Reading the interface between a minibinder and a GNAT-like acetyltransferase

A histidine stands on a helix of the target, a few residues along from a tryptophan, and offers a ring that can both rest against carbon and form hydrogen bonds. The protein is an MSMEG_0567/Sll0786 family nitrogen starvation N-acetyltransferase from Miltoncostaea, and the sequence may be one domain of it.

Target sequence: MGDRGAGAGVDVRVARSPEDVAAHHRVRREVFVAEQGIFEHDDRDAWDDHALKVVAEVDGRIVGAVRLYPLDEAGLWKGDRLAVLRDARRLRVGAPLVRFAVATAGGHGGTRMIALIQRRNVPFFGSLGWSAIGAESDFRGTTHQEMEIALAGAEPGFAPGGYAWAYGV

Starting minibinder, 73 residues: RRLSAKKISFIVNFAFLTVRDGLLSIENLRKVLKLFKEKYQNDGVDEVFENLAPGRESVTREELRAELERVLR

In silico complex, binder last:
């Protein structure tokens, strides 16, 4: 089936099984610790205890990750820890990951998402509809740009387990 | 020590973000309250934990909200 090589599907989902959660963290560690050196040993923090963790799978291998969680400003969400394994970057999994995170936050009643984006990825996020806010800054020795996107058009009634996420009700 | 209704709703919604069965484990309750104790610099969350944790393995959303409102609203 030659179609798999040319248009292989990207399966993006919330990591719920222990295997998916471990793979999510493995992707982050390989990119942020081993490859980029942004973190010395571990990129985990207290947000990992409760944040939504997302994985992207291609051909049976988890190759991408992103994390998202709400902030205490009404409707505001944060996305971070976007990572794609070096050998999978040609598979264009970054866009599906970001789109899934945006849709997921909107489905939880989010109205706006922010992220702190490495400079080299700013054009990529711009192509997905994100806008820069404020000045560039340093994060752990690497130049970053805060960016945002409106989550307008969130699907009505979407809330895992029937929770009323919209507008803090 | 006071938290607004909006902040209390946020803590509850955050705590249950990944919970599928409506039952937040006492260990995860401790972690979320520790996070918000630091974030809001609010030691009153310790009382919330000490009142909810004894004699149980989990709390519901309604139990957490009610205790947060009772102690911190």

That histidine is the target's His50, and its helical neighbors are Trp47 and Asp49. The site also includes Leu52, Tyr69 and Pro70 on strands, and Arg16, Ala51, Leu71 and Asp72 in loops. Every structure and binding effect here is a computed estimate that only experiments could confirm. Each trial makes one or more replacements in the binder and is compared with the incumbent, the best design so far.

What happens with p.Leu17Ser, in the loop after the binder's first helix? Predicted binding is much weaker. Leu17 lies against the target's Leu52, Pro70 and Trp165, while the serine variant cannot be placed reliably. A small polar side chain probably leaves this nonpolar patch poorly covered, and leucine stays.

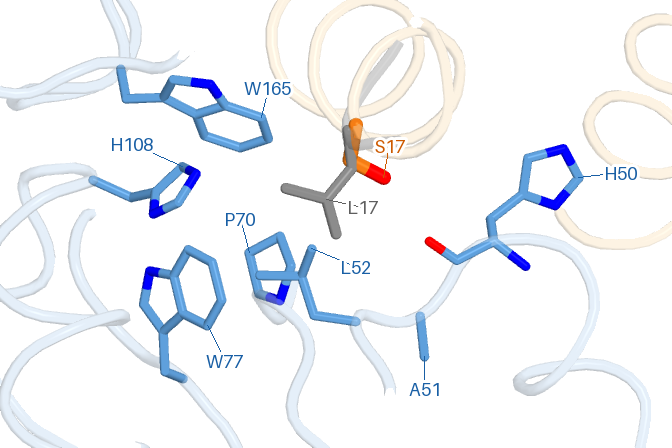
The p.Leu17Ser variant is laid onto the earlier pose near the target's Leu52, Pro70 and Trp165, with the old side chain gray, the new one orange and target residues blue. Here and below, any dashes link polar atoms that lie close in one sampled model; the text follows the consensus of the predictions, so the two can differ.

How does p.Lys31Tyr fare on the second helix? It is predicted to weaken binding greatly. Lys31 rests against the target's Asp49, and with tyrosine the pose becomes uncertain. A flexible, positive side chain plausibly suits an acidic neighbor better than a bulky neutral ring does. The incumbent keeps its lysine.

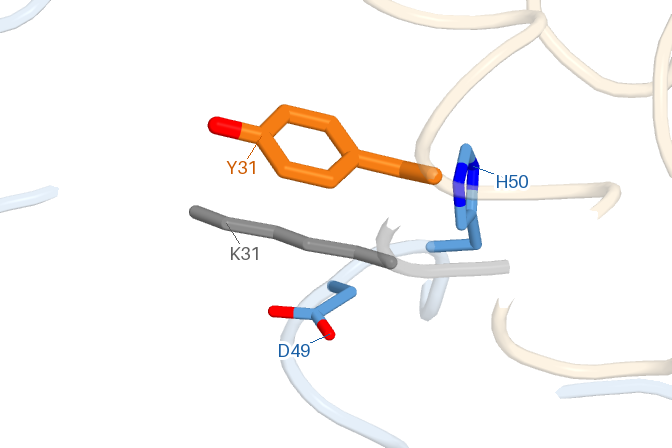
The p.Lys31Tyr replacement is shown with the target's Asp49 and His50.

One turn along that helix, what does p.Leu35Glu do? It is computed to be strongly unfavorable and is set aside. Leu35 leans on the target's Trp47, whereas the glutamate variant has no dependable pose. A carboxylate is costly to strip of water, which may make it a poor partner for the indole ring.

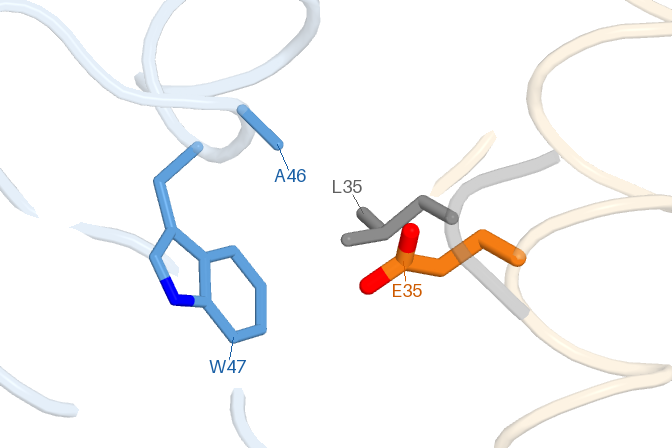
The p.Leu35Glu replacement appears beside the target's Ala46 and Trp47.

And what of p.Leu35Val at the same position? Predicted binding is sharply reduced, so leucine remains. The model again finds no settled arrangement, although valine is nonpolar. Being shorter and branched close to the backbone, it may fail to reach the target's Trp47, and it is also less at home in a helix.

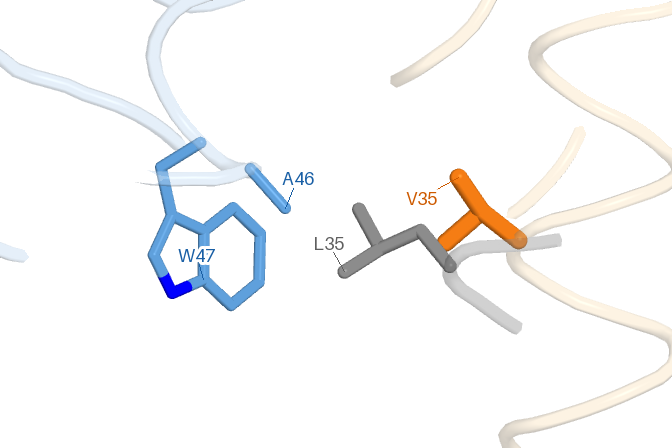
The target's Ala46 and Trp47 are drawn with p.Leu35Val.

What follows from p.Ala15Leu on the first helix? Predicted binding is far weaker, and the replacement is dropped. Ala15 only grazes the target's His50, and the leucine variant yields no trustworthy pose. Its branched bulk might crowd the interface, but so faint an original contact leaves the cause open.

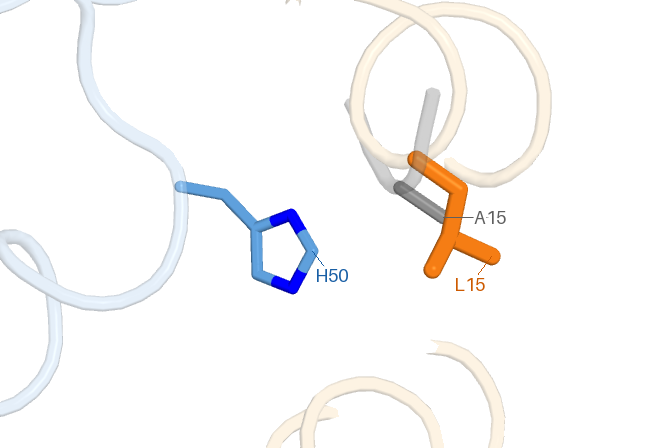
The p.Ala15Leu replacement is shown near the target's His50.

How does the first helix respond to p.Phe10His? The replacement is predicted to weaken binding. Phe10 covers the target's Pro70, Leu71 and Asp72, while the histidine variant is not placed with confidence. A smaller, more polar ring probably covers this stretch less well. The incumbent is unaltered.

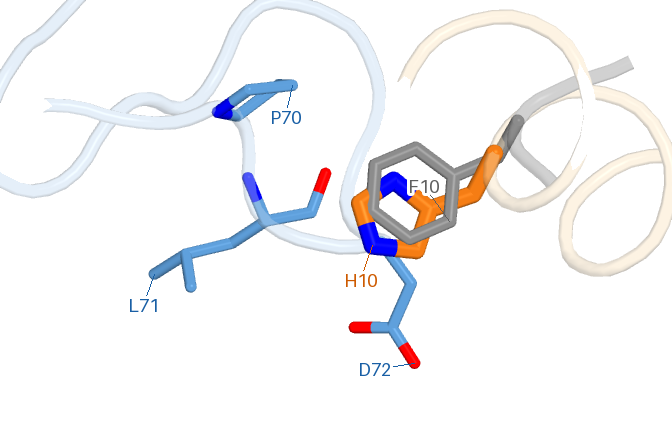
The target's Pro70, Leu71 and Asp72 accompany p.Phe10His.

What about p.Phe14Gln, a turn farther on? It is computed to be very unfavorable, and phenylalanine is retained. Phe14 nestles among the target's Trp47, His50, Tyr69 and Pro70, all of them ring-bearing residues. Glutamine gives no reliable pose, presumably because a flexible amide cannot supply the broad nonpolar face that these rings share.

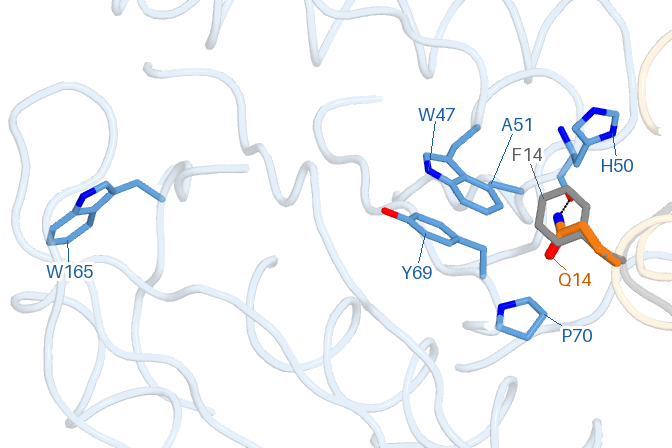
The p.Phe14Gln replacement is seen among the target's Trp47, His50, Tyr69 and Pro70.

What does p.Arg61Leu do on the fourth helix? Predicted binding is greatly reduced. Arg61 has no lasting contact with the target, yet the leucine variant lacks a dependable pose. The contacts do not explain this result, though an effect on the binder's own fold is possible. Arginine stays.

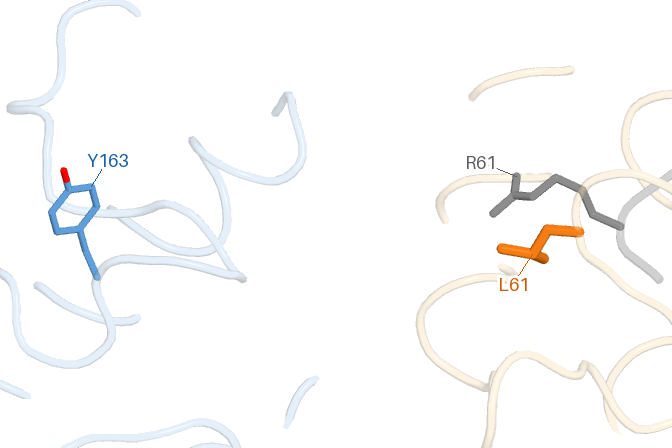
The p.Arg61Leu replacement is drawn with the target's Tyr163.

Back on the second helix, how does p.Leu35Ser compare? Predicted binding is weaker, though by less than with glutamate or valine. Leucine's contact with the target's Trp47 again gives way to an uncertain pose, so leucine is kept. Charged, small polar and shorter nonpolar side chains all lose here, which suggests that leucine's particular reach and shape matter more than greasiness alone.

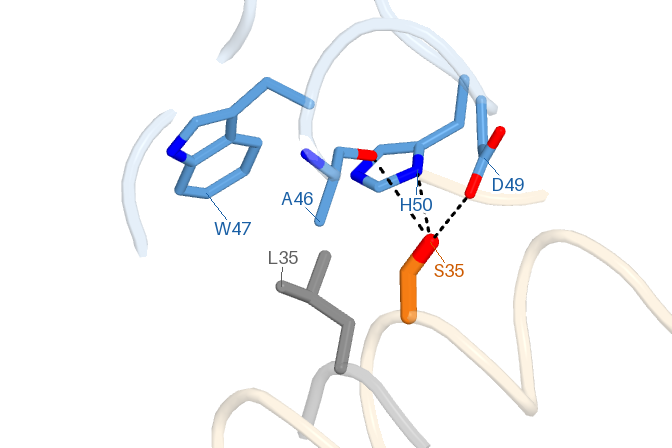
The p.Leu35Ser replacement appears with the target's Ala46, Trp47, Asp49 and His50.

What comes of p.Lys6Arg, early in the first helix? It is predicted to strengthen binding. Lys6 makes no persistent target contact, but Arg6 forms a salt bridge with the target's Asp72. The charge is the same, so the gain likely comes from arginine's longer reach and its flat guanidinium group, which pairs well with a carboxylate. This variant becomes the incumbent.

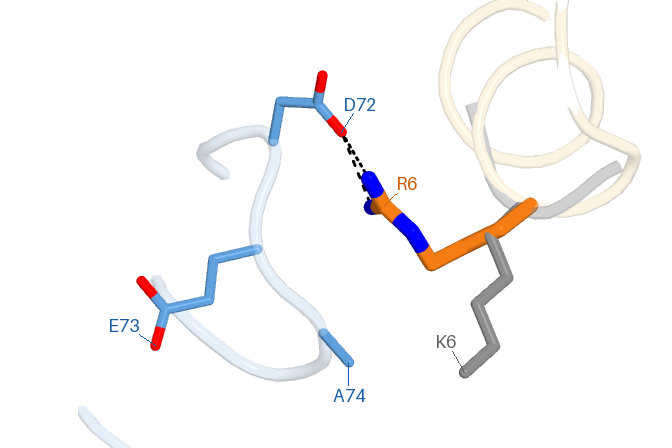
The p.Lys6Arg replacement is shown beside the target's Asp72, Glu73 and Ala74.

What is the effect of p.Val32Ala on the second helix? Predicted binding is improved, and alanine is carried forward. Both side chains touch the target's His50, but the binder's Leu17 now also meets the target's Ala51 and Tyr69. The smaller residue may let the binder settle more closely, and alanine's liking for helices may help too. A replacement can thus alter contacts well beyond its own position.

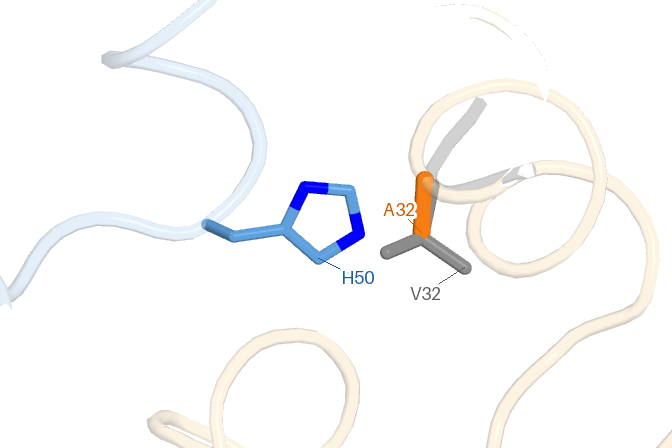
The target's His50 is drawn with p.Val32Ala.

How do p.Arg20Glu + p.Asn28Met + p.Val45Phe fare together? The set is computed to be favorable, and all three enter the incumbent. In the loop, the binder's Arg20 sits against the target's Arg16, positive beside positive, whereas Glu20 keeps the contact and makes a salt bridge. On the second helix, Met28 preserves the backbone hydrogen bond that Asn28 makes to the target's His50 and also lies against that residue. Position 45, on the third helix, has no regular target contact before or after. Charge pairing and added packing are both plausible causes, but no single replacement can be credited.

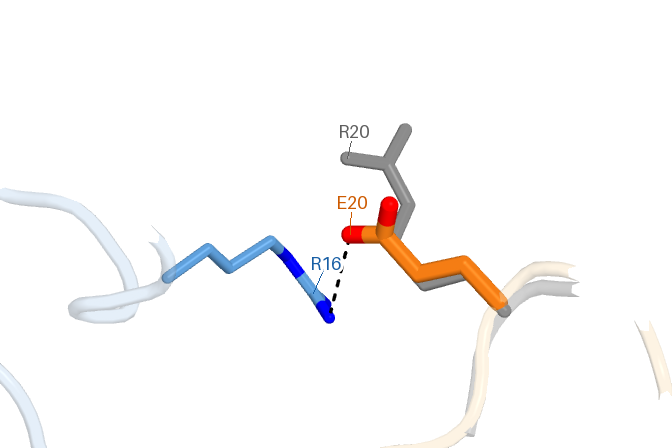
The p.Arg20Glu replacement is shown with the target's Arg16.

What happens with p.Ala15Leu + p.Leu17Glu + p.Ala32Leu? Predicted binding is much weaker, and none is kept. In the incumbent, Ala15 skims the target's His50, Ala32 rests on it, and Leu17 fits among the target's Ala51, Leu52, Tyr69 and Pro70. The variant has no credible pose. It may suffer from a charge in a nonpolar patch, from crowding around the histidine, or both. Leucine at 15 has already lost on its own, so the other two replacements cannot be judged separately.

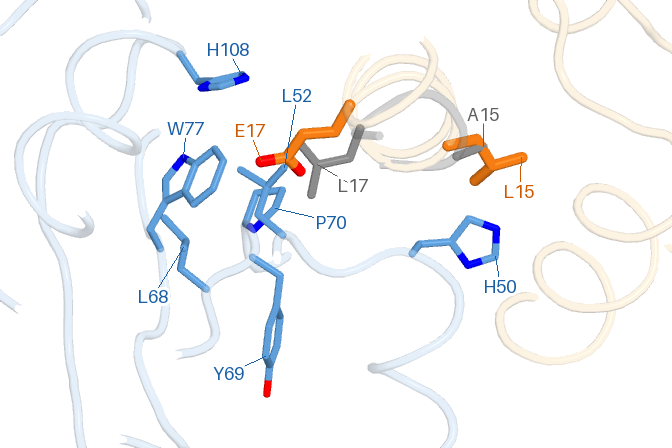
The variant bearing p.Leu17Glu and p.Ala15Leu is laid onto the earlier pose near the target's His50, Leu52, Tyr69 and Pro70.

What does p.Thr18Asn do in the binder's loop? Predicted binding is essentially unchanged. Thr18 brushes the target's Arg16, His50, Ala51 and Leu52, while Asn18 hydrogen-bonds to the backbone of His50 and Ala51. These bonds may merely repay the cost of giving up similar bonds to water. The incumbent keeps threonine.

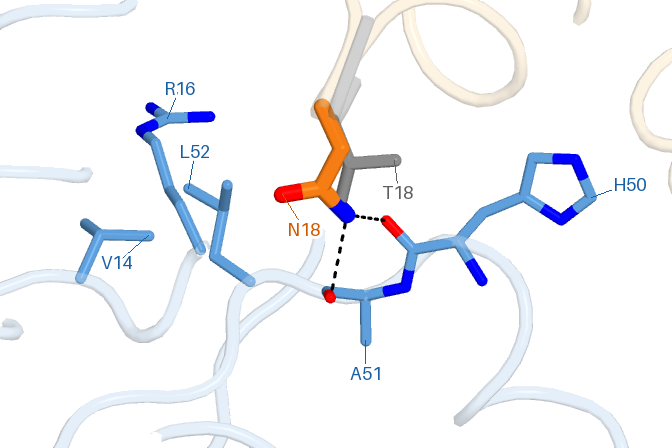
The p.Thr18Asn replacement appears with the target's Arg16, His50, Ala51 and Leu52.

What is the result of p.Phe10Trp + p.Thr18Val + p.Met28Arg? The combination is predicted to weaken binding greatly and is discarded. Trp10 keeps phenylalanine's contacts with the target's Pro70, Leu71 and Asp72 and adds a hydrogen bond to the Leu71 backbone. Val18 settles against the target's Leu52, where threonine is only lightly engaged, and the binder's Leu17 gains the target's Trp77. Arg28, however, trades methionine's packing and backbone bond at the target's His50 for a hydrogen bond to the backbone of Asp49. Losing that hold on the histidine may be costly, but the contacts do not settle which replacement is responsible.

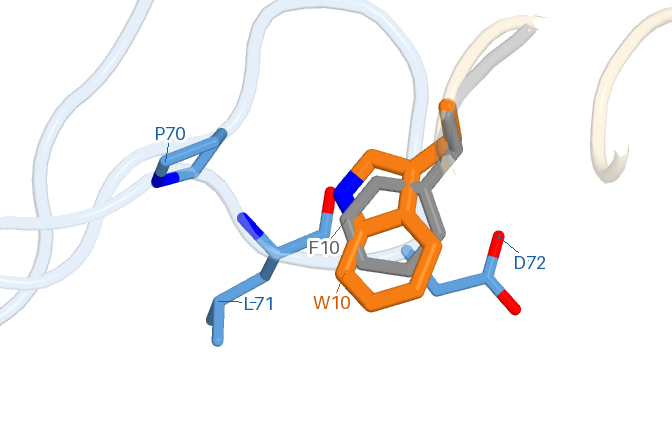
The old binder is laid onto the new pose to show p.Phe10Trp by the target's Pro70, Leu71 and Asp72.

And how about p.Lys7Arg + p.Ala15Gln + p.Tyr40Met? Predicted binding is about the same, so the incumbent stands. On the first helix, Arg7 keeps the contact and salt bridge that Lys7 has with the target's Asp72, and Gln15 meets the target's His50 more fully than alanine does. On the second, Met40 hardly reaches Asp72, losing tyrosine's hydrogen bond. Elsewhere, the binder's Arg6 gains the target's Ala74 and Leu17 loses the target's Ala51. Gains and losses may cancel. Glutamine is accommodated at 15 in this company, so size alone seems not to explain the leucine result there.

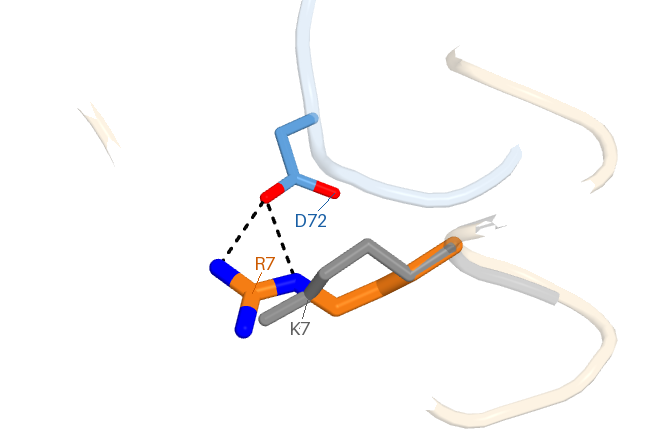
The p.Lys7Arg replacement is drawn beside the target's Asp72.

What does p.Phe10Tyr do on the first helix? Predicted binding is stronger, and this variant becomes the incumbent. Tyr10 still covers the target's Pro70, Leu71 and Asp72, and now hydrogen-bonds to the Pro70 backbone, presumably through its hydroxyl. It seems to add a polar anchor while preserving the fit of the six-membered ring. Histidine lacks that ring, and tryptophan's different backbone bond comes in a losing combination, so geometry probably matters as much as the ability to bond.

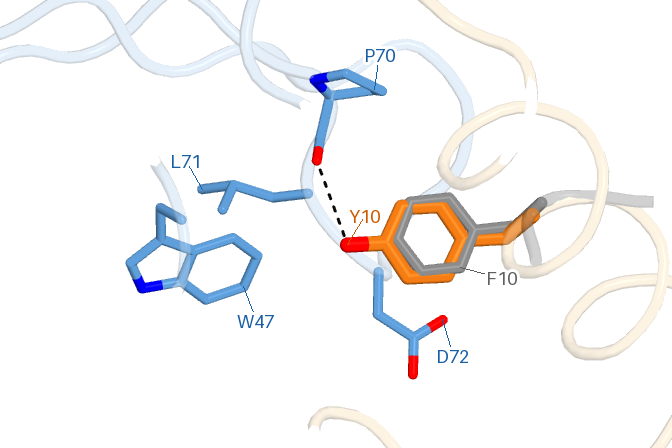
The p.Phe10Tyr replacement is shown with the target's Trp47, Pro70, Leu71 and Asp72.

In the loop, what follows from p.Leu17Gly? It is computed to be strongly unfavorable, and leucine is retained. Leu17 fills the space among the target's Ala51, Leu52, Tyr69 and Pro70, while the glycine variant cannot be placed with any certainty. Glycine may loosen the loop, but the simplest inference covering serine, glutamate and glycine alike is that this patch needs a substantial nonpolar side chain.

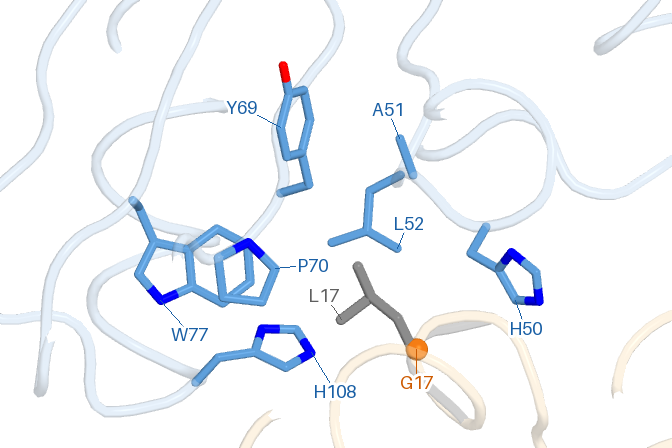
The p.Leu17Gly variant is laid onto the earlier pose among the target's Ala51, Leu52, Tyr69 and Pro70.

The best design overall carries p.Lys6Arg + p.Phe10Tyr + p.Arg20Glu + p.Asn28Met + p.Val32Ala + p.Val45Phe. Its predicted binding is much stronger than that of the starting design, and its interface is modelled with confidence.

Final sequence: RRLSARKISYIVNFAFLTVEDGLLSIEMLRKALKLFKEKYQNDGFDEVFENLAPGRESVTREELRAELERVLR

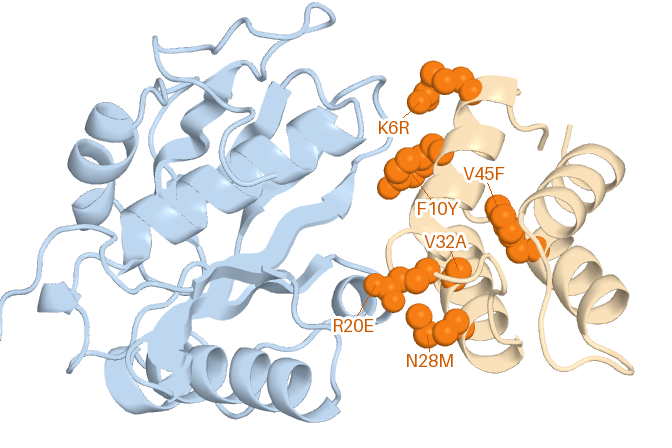
The whole final complex is shown with the target pale blue, the binder pale orange and the side chains that differ from the start as orange spheres.

What, then, does this target want from a binder? The predictions favor a nonpolar center, with the binder's Phe14 among the target's Trp47, His50, Tyr69 and Pro70, Leu17 over Ala51, Leu52, Tyr69 and Pro70, and Leu35 against Trp47. They favor tyrosine at binder position 10, covering the target's Pro70 to Asp72 and bonding to the backbone. Beside the target's His50 they favor a small alanine at binder position 32, with methionine at 28 supported only as part of a group.

Around that center, the favored design pairs opposite charges. The binder's Arg6 and Lys7 meet the target's Asp72, which also accepts a hydrogen bond from the binder's Tyr40. Lys31 bridges to the target's Asp49, and Glu20, likewise adopted in a group, bridges to the target's Arg16. The predictions argue against shrinking the central side chains or making them polar, and against histidine at 10, leucine at 15, tyrosine at 31 and, for reasons unknown, leucine at 61. They favor a new hydrogen bond most clearly when the existing fit is preserved.